# Substitutions in a minibinder against a Treponema PIN domain protein

The target was a predicted nucleic acid-binding protein from Treponema that contains a PIN domain.

Target sequence: MIGIDSCFLIDLYWQTSPRNKNARALYSKIANDESIQIAIYHNCFNEFLHVITDSRKFENPFSIKEAINVIDFWCDLDRVTVLYPTDTVLKRTLAWMNMYNLGRNRINDTQMASCYLSNNITSIITANPKDFEIFQSFELLDYTII

Starting binder: SLKEKVEKVKEASKELSENNDEAYDKIMEEFEEAIEEADGEVAEELKALASMAEGNRNRAVRASVQLEWSLVRLINKLS

Here is the predicted structure of the unmutated complex.
């Protein structure tokens, strides 16, 4: 099972993203390989919705309704499992933030990584592999270099 | 077989998606060139139409992304 970062969802649906072609190429490989199971940390959807609807970033942002329709599509896929944090996930998140002296802007990334590890997910698809290398627990699949 | 027919639909859908990407790239380039030559109200109208075309592209790609996975799921159900 492979975890995804929210940047992958954003790059997939943001047509003018410099990483859109790479995101779509990886998506096609995943969709066509039935042996691949995907995990999505629940807050990735919140982050997707917040970013893709932002009229300050986009001239033609998604409407809220359009963004919800995307989220519903992903939630209905049988090869996709949405993951939610437990108290154990929170405890590891806080321990990692202390151990690595992480700042306030790292709580969401760190909790996502903690959630994936608690579910025995050690592969993450991300455009930002350096954000996760410090946890020394993951294979980082950087779609921007393929 | 039905599975083979659905596989052909998936291949045609992917080809359509690639052709649409190329066509939209061309349309946006043509809009940019036309906007550079225009002034005043004509330039503003062209910008609004270019924005409409970009919005249509976003919807087309969203549909293509979701159709591809749905067709793979159906093909595997027919296996």
């Amino acid at each position: 099972m492979i975890g995804i970062d929210s940047c992958f969802l954003i790059d997939l649906y943001w047509q003018t993203s410099p990483r859109n072609k790479n995101a779509r190429a990886l998506y096609s490989k995943i969709a066509n390989d039935e042996s691949i199971q995907i995990a999505i940390y629940h807050n990735c959807f919140n982050e997707f919705l917040h970013v893709i609807t932002d009229s300050r970033k986009f001239e033609n942002p998604f409407s809220i309704k359009e963004a919800i329709n995307v989220i519903d599509f992903w939630c209905d896929l049988d090869r996709v499992t949405v993951l939610y944090p437990t108290d154990t996930v929170l405890k590891r998140t806080l321990a990692w933030m202390n151990m690595y002296n992480l700042g306030r802007n790292r709580i969401n990334d760190t909790q996502m990584a903690s959630c994936y590890l608690s579910n025995n997910i050690t592969s993450i698809i991300t455009a930002n592999p350096k954000d996760f290398e410090i946890f020394q627990s993951f294979e980082l699949l950087d779609y921007t270099i393929i | 077989s039905l599975k083979e027919k659905v596989e052909k639909v998936k291949e045609a859908s992917k080809e359509l998606s690639e052709n649409n990407d190329e066509a939209y790239d061309k349309i946006m380039e043509e809009f940019e060139e036309a906007i550079e030559e225009a002034d005043g109200e004509v330039a503003e109208e062209l910008k609004a139409l270019a924005s409409m075309a970009e919005g249509n592209r976003n919807r087309a790609v969203r549909a293509s992304v979701q159709l591809e996975w749905s067709l793979v799921r159906l093909i595997n159900k027919l296996s």

All structures and binding outcomes described here were computed, and none was measured.

## G55S and R62E

The G55S/R62E mutant had diminished predicted binding and could not be placed reliably on the target. Binder Arg62, in helix 4, had rested against target Tyr13 and Val70 and formed a salt bridge with Glu66. Glutamate there may have repelled Glu66, although G55S in helix 3 could also have contributed.

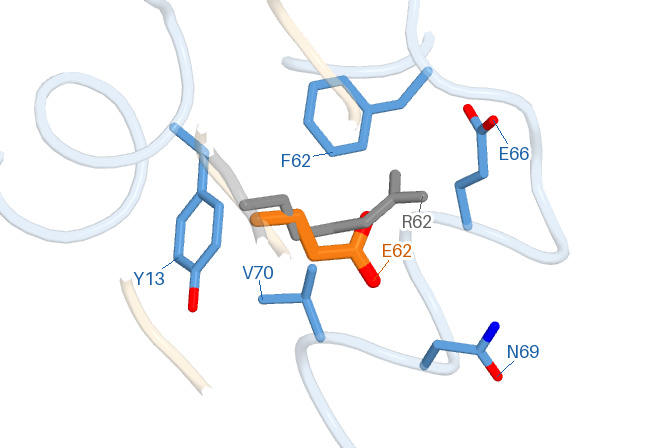
R62E near target Tyr13, Glu66 and Val70, with the old side chain gray, the new one orange and target residues blue. Dashes in these pictures mark polar contacts in a single prediction; a bond that most other predictions lack is treated as absent in the text.

## S51P and N76Q

Binding-wise, the S51P/N76Q variant was predicted to be about unchanged. In helix 3, Pro51 lost serine's side-chain hydrogen bond to target Asn60, but kept the backbone one and touched Glu59. In helix 4, Gln76 lay against target Glu34 without asparagine's hydrogen bond. Neither lost bond seemed essential.

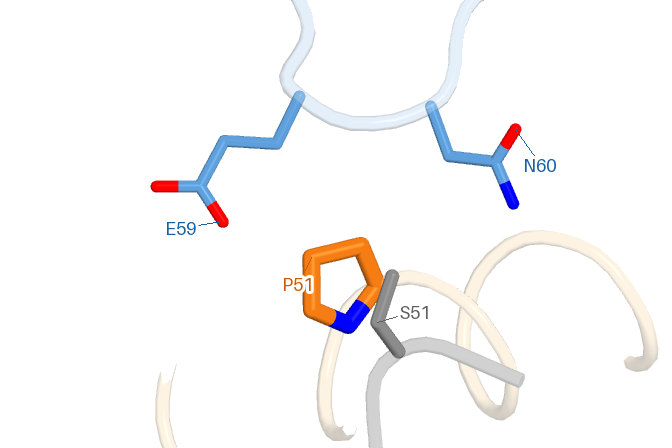
S51P beside target Glu59 and Asn60.

## R73K

Introducing R73K gave steady modelled binding. Arg73, late in helix 4, had only grazed target Asp76, Leu77 and Asp78, and lysine merely brushed Asp78. One loosely engaged positive side chain had replaced another.

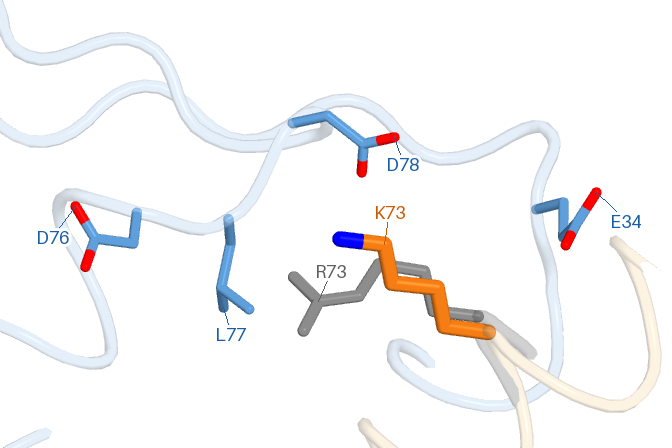
R73K near target Asp76, Leu77 and Asp78.

## D21E

The D21E mutant looked like a step backward in the prediction. This helix 2 position kept its salt bridge to target Arg24 with the longer acid. Binder Ser51 lost a hydrogen bond to target Asn60, but the contacts offered no clear explanation.

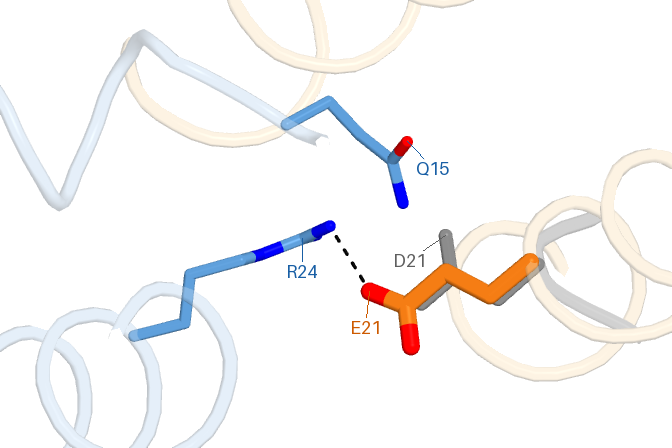
D21E with target Gln15 and Arg24.

## E68M and V72Q

With E68M and V72Q, predicted binding fell sharply and no dependable pose emerged. In helix 4, Glu68 had hydrogen-bonded to target Ser28 and Asn32, while Val72 sat against Ala31 and Asn32. Methionine is a poor hydrogen-bond partner and glutamine is longer and more polar than valine, so either could have been responsible.

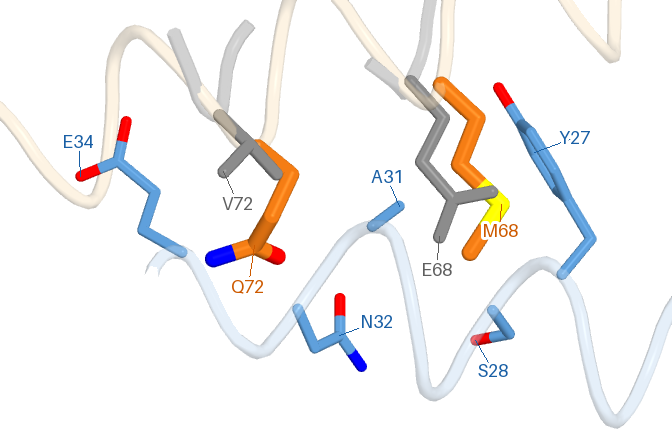
E68M and V72Q near target Ser28, Ala31 and Asn32.

## E54N

The E54N variant was essentially unchanged in computed binding. Asparagine removed a helix 3 negative charge close to target Glu59 and just reached Thr16. Any relief may have been offset elsewhere, since binder Ser51 lost a hydrogen bond and binder Arg62 its salt bridge.

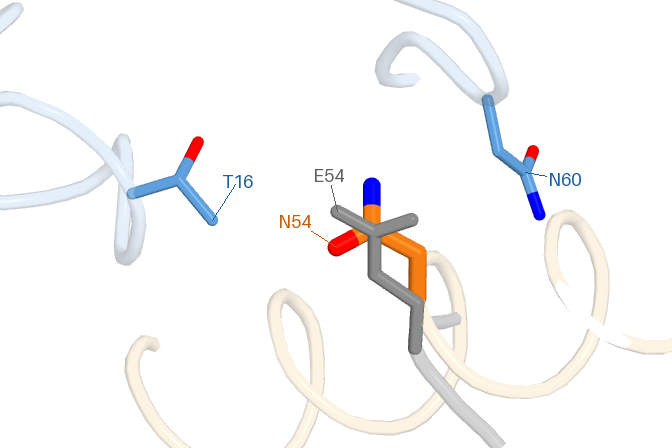
E54N near target Thr16 and Asn60.

## V61E

Introducing V61E held predicted binding about level. Val61, early in helix 4, had leaned on target Gln15 and Arg24. Glutamate kept both contacts, reached Tyr13, hydrogen-bonded to Asn20 and formed a salt bridge with Arg24. However, binder Ser17 and Asp21 lost their bonds to that arginine, suggesting an exchange of partners with little net gain.

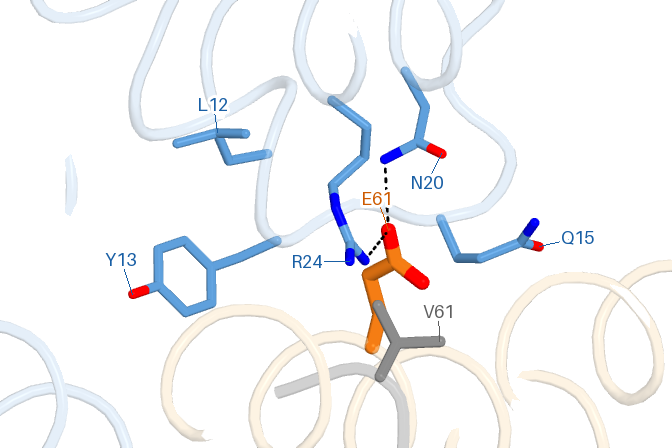
V61E among target Tyr13, Gln15, Asn20 and Arg24.

## R62K, W69Y and S70R

The R62K/W69Y/S70R mutant was a predicted setback, with no trustworthy pose. Binder Trp69 had covered target Tyr27, Ile30, Ala31, Trp74, Leu77 and Arg79, a largely hydrophobic patch that tyrosine might fill less well. Yet helix 4 also received a shorter cation at 62 and a bulky one at 70, near target Phe73, so the cause remained open.

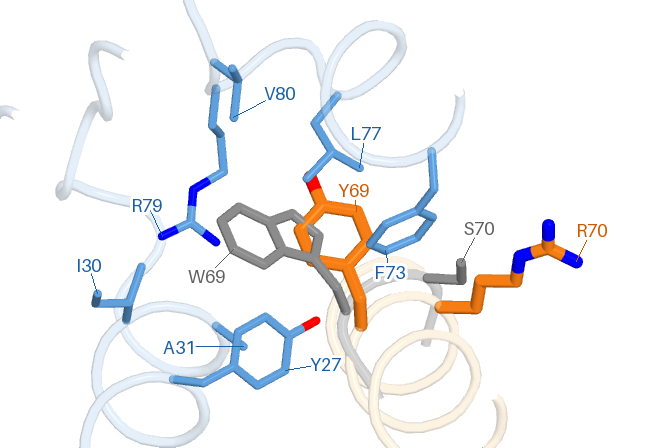
W69Y and S70R near target Tyr27, Ile30, Phe73 and Leu77.

## V61T and E68G

In the V61T/E68G mutant, modelled binding was greatly diminished and placement was uncertain. Threonine resembles valine in shape, whereas glycine removed the side chain that bonded to target Ser28 and Asn32 and tends to destabilize helices. E68G was the likelier cause, though it was not isolated.

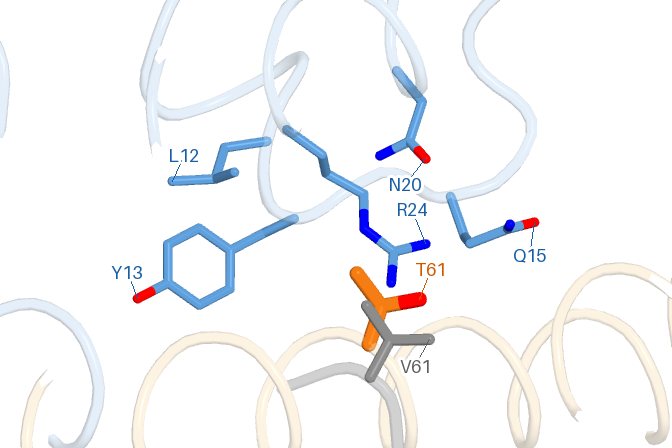
V61T near target Tyr13, Gln15 and Arg24.

## N58I and V72N

The N58I/V72N variant was severely impaired in the prediction and lacked a credible pose. Binder Asn58, in a loop, had only skimmed target Gln15 and Asn60. Both mutants that made position 72 polar had now fared badly, hinting that target Ala31 suited a nonpolar neighbor, but each carried a second substitution.

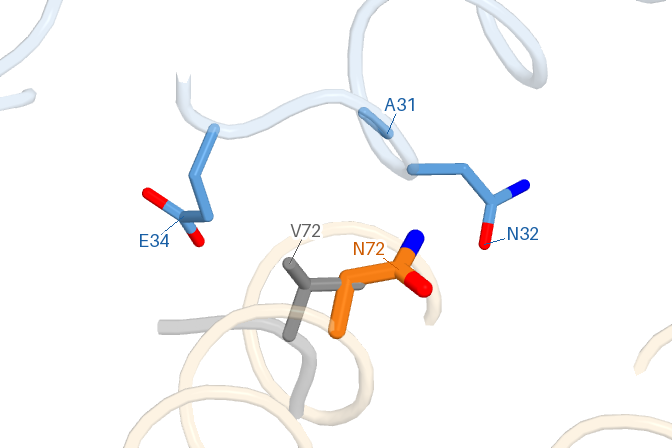
V72N beside target Ala31, Asn32 and Glu34.

## R62P

Introducing R62P gave tighter predicted binding, and this mutant became the incumbent. Proline gave up the salt bridge to target Glu66 and nestled against the target's Tyr13 and Phe62 rings. It is often tolerated in a helix's first turn, and its compact nonpolar ring plausibly suited this aromatic surface.

The pose also shifted. Binder Ser64 and Val65 engaged target Arg24 as binder Ser17 and Asp21 let go, and binder Glu18 gained a hydrogen bond to target Asn60.

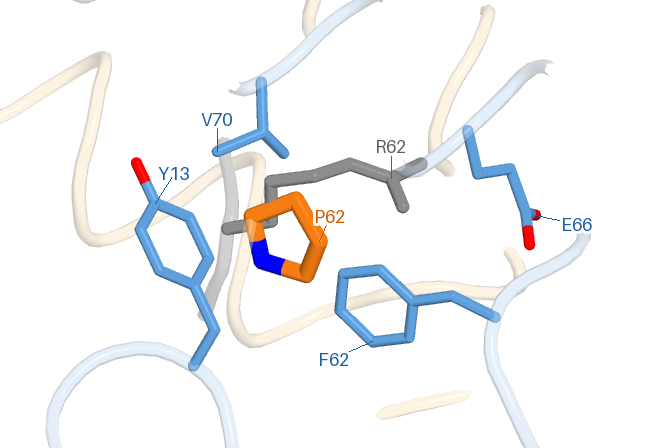
R62P with target Tyr13, Phe62, Glu66 and Val70.

## R59I, V61L and R73F

The R59I/V61L/R73F mutant looked like a long step backward, and the model found no reliable pose. In the incumbent, binder Arg59 reached from its loop to hydrogen-bond with target Asn60 and the Pro61 backbone, and formed a salt bridge with Glu66. Isoleucine could supply none of these bonds. Extra bulk at 61, against target Tyr13 and Gln15, or phenylalanine at 73 might also have hurt.

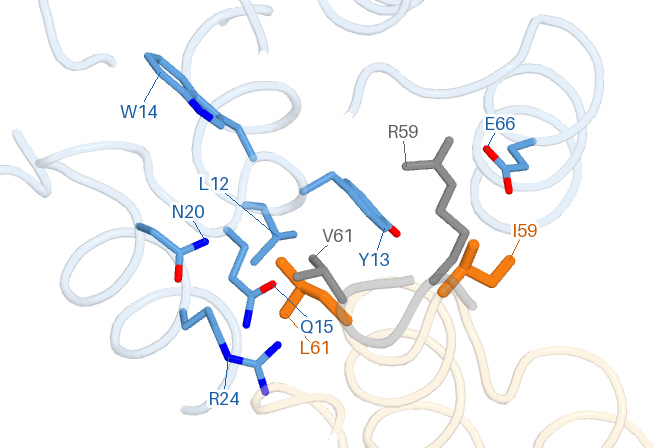
V61L and R59I near target Tyr13, Gln15 and Glu66.

## N19G, I27A and R73K

The N19G/I27A/R73K mutant showed enhanced predicted binding, and all three substitutions were carried forward. Lys73 formed a salt bridge with target Asp78, where arginine had only brushed Glu34, and binder Val65 gained contact with target Leu12. Positions 19, in a loop, and 27, in helix 2, made no lasting target contact. R73K alone had been neutral in the earlier pose, so the gain could not be assigned to it.

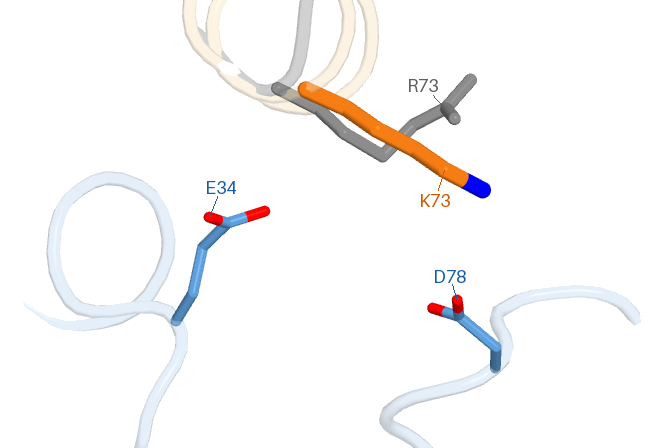
R73K with target Glu34 and Asp78.

## V61A and Q66G

The V61A/Q66G variant was impaired in computed binding. Ala61 settled against target Tyr13 and Gln15, where valine had made only slight contact. Gly66, however, lost most of glutamine's packing on target Phe73. That loss, or a more flexible helix 4, may have outweighed the new contacts.

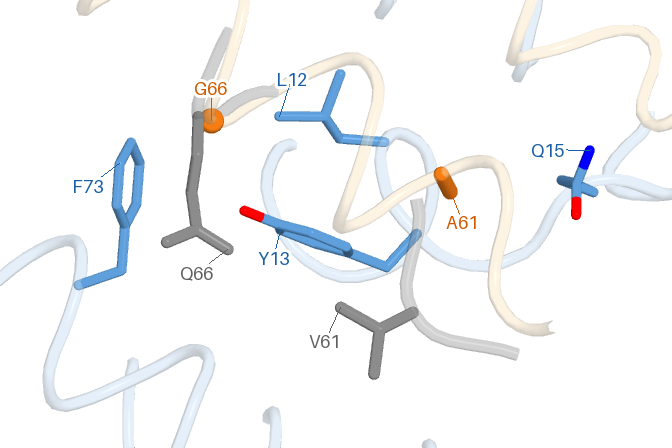
V61A and Q66G near target Tyr13, Gln15 and Phe73, with the old binder laid onto the new pose.

## L2Q and A60P

Introducing L2Q and A60P tightened modelled binding, making this the new incumbent. Neither position, in helix 1 and at the start of helix 4 respectively, touched the target consistently. Elsewhere, binder Lys14, Ser17 and Glu68 gained hydrogen bonds to target Ser28, Gln15 and Asn32, in that order. Proline may have steadied the start of the helix, but the pair was not separated.

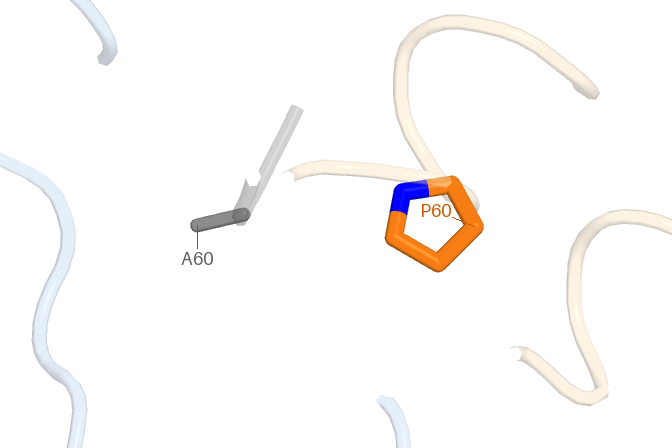
A60P, with the old binder laid onto the new pose and no target residue close enough to draw.

## S17D, Q66H and E68K

The S17D/Q66H/E68K mutant was a step backward in predicted binding. In helix 1, Asp17 traded a backbone hydrogen bond to target Gln15 for a salt bridge with Arg24, while His66 added contacts with target Tyr13 and Val70. Lys68 kept the bond to target Ser28 but lost Asn32, and binder Lys10 and Lys14 lost their bonds to that same pair. Placing another positive charge among these lysines may have disrupted the network.

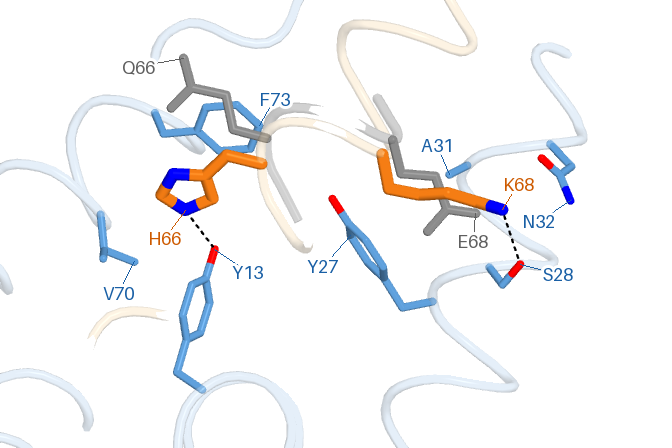
E68K and Q66H near target Tyr13, Ser28, Asn32 and Phe73.

## E68N

With E68N alone, predicted binding was greatly diminished. Asparagine still touched target Tyr27 but lost the hydrogen bonds to Ser28 and Asn32. Since the methionine, glycine and lysine mutants had also fared worse, the site probably needed glutamate's combination of reach and hydrogen-bond acceptors, and perhaps its charge.

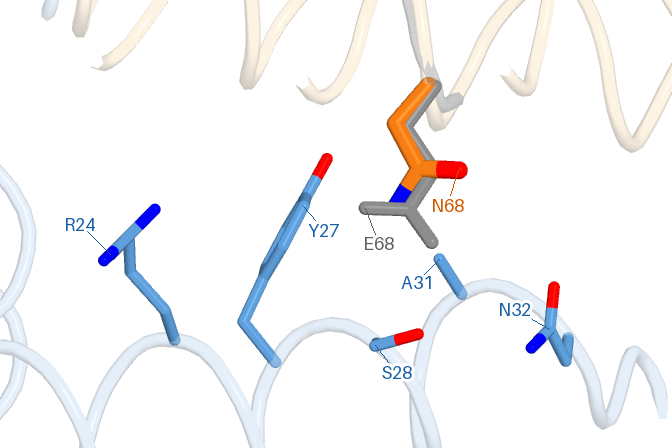
E68N beside target Tyr27, Ser28 and Asn32.

## E18W, V65M and W69G

The E18W/V65M/W69G variant was heavily impaired in the model, which could not settle on a pose. Glycine erased Trp69's broad hydrophobic contact. Methionine may also have crowded target Leu12, Tyr13 and Tyr27, where Val65 had fitted, and tryptophan added bulk where Glu18 made a backbone hydrogen bond with target Gln15. Their separate effects were unresolved.

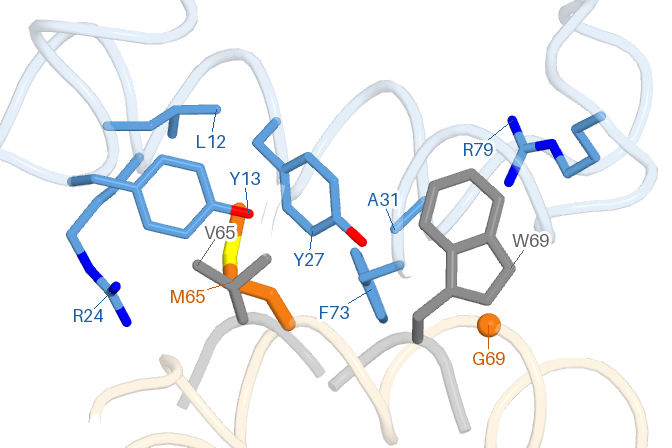
V65M and W69G near target Leu12, Tyr13, Tyr27 and Phe73.

## The final design and what the target favored

The best design carried L2Q, N19G, I27A, A60P, R62P and R73K. Its interface was confidently modelled, and its predicted binding was far better than the starting binder's.

Final binder: SQKEKVEKVKEASKELSEGNDEAYDKAMEEFEEAIEEADGEVAEELKALASMAEGNRNRPVPASVQLEWSLVKLINKLS

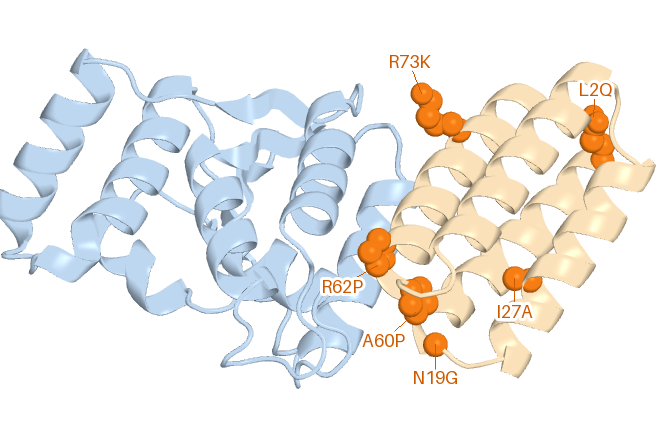
The final complex, with the target pale blue, the binder pale orange and side chains that differ from the start as orange spheres.

The predictions favored an interface carried by helix 4, with compact nonpolar side chains around one large aromatic. Binder Pro62 met target Tyr13, Phe62 and Val70; Val65 met Leu12, Tyr13 and Tyr27; Trp69 covered the patch around Ile30 and Leu77; and Val72 met Ala31. Of these positions, only 62 was tested alone.

Among polar contacts, the clearest preference was for binder Glu68 facing target Ser28 and Asn32, alongside binder Lys10 and Lys14. The favored design also paired binder Arg59 with target Glu66 and binder Lys73 with target Asp78. Binder positions 51, 54, 61 and 76 tolerated some change in the starting pose.

The predictions argued most strongly against replacing Glu68. With less certainty, they discouraged shrinking Trp69, making position 72 polar, removing Arg59 or putting glycine within helix 4. An added salt bridge did not by itself ensure better predicted binding, particularly when existing bonds were lost along the way.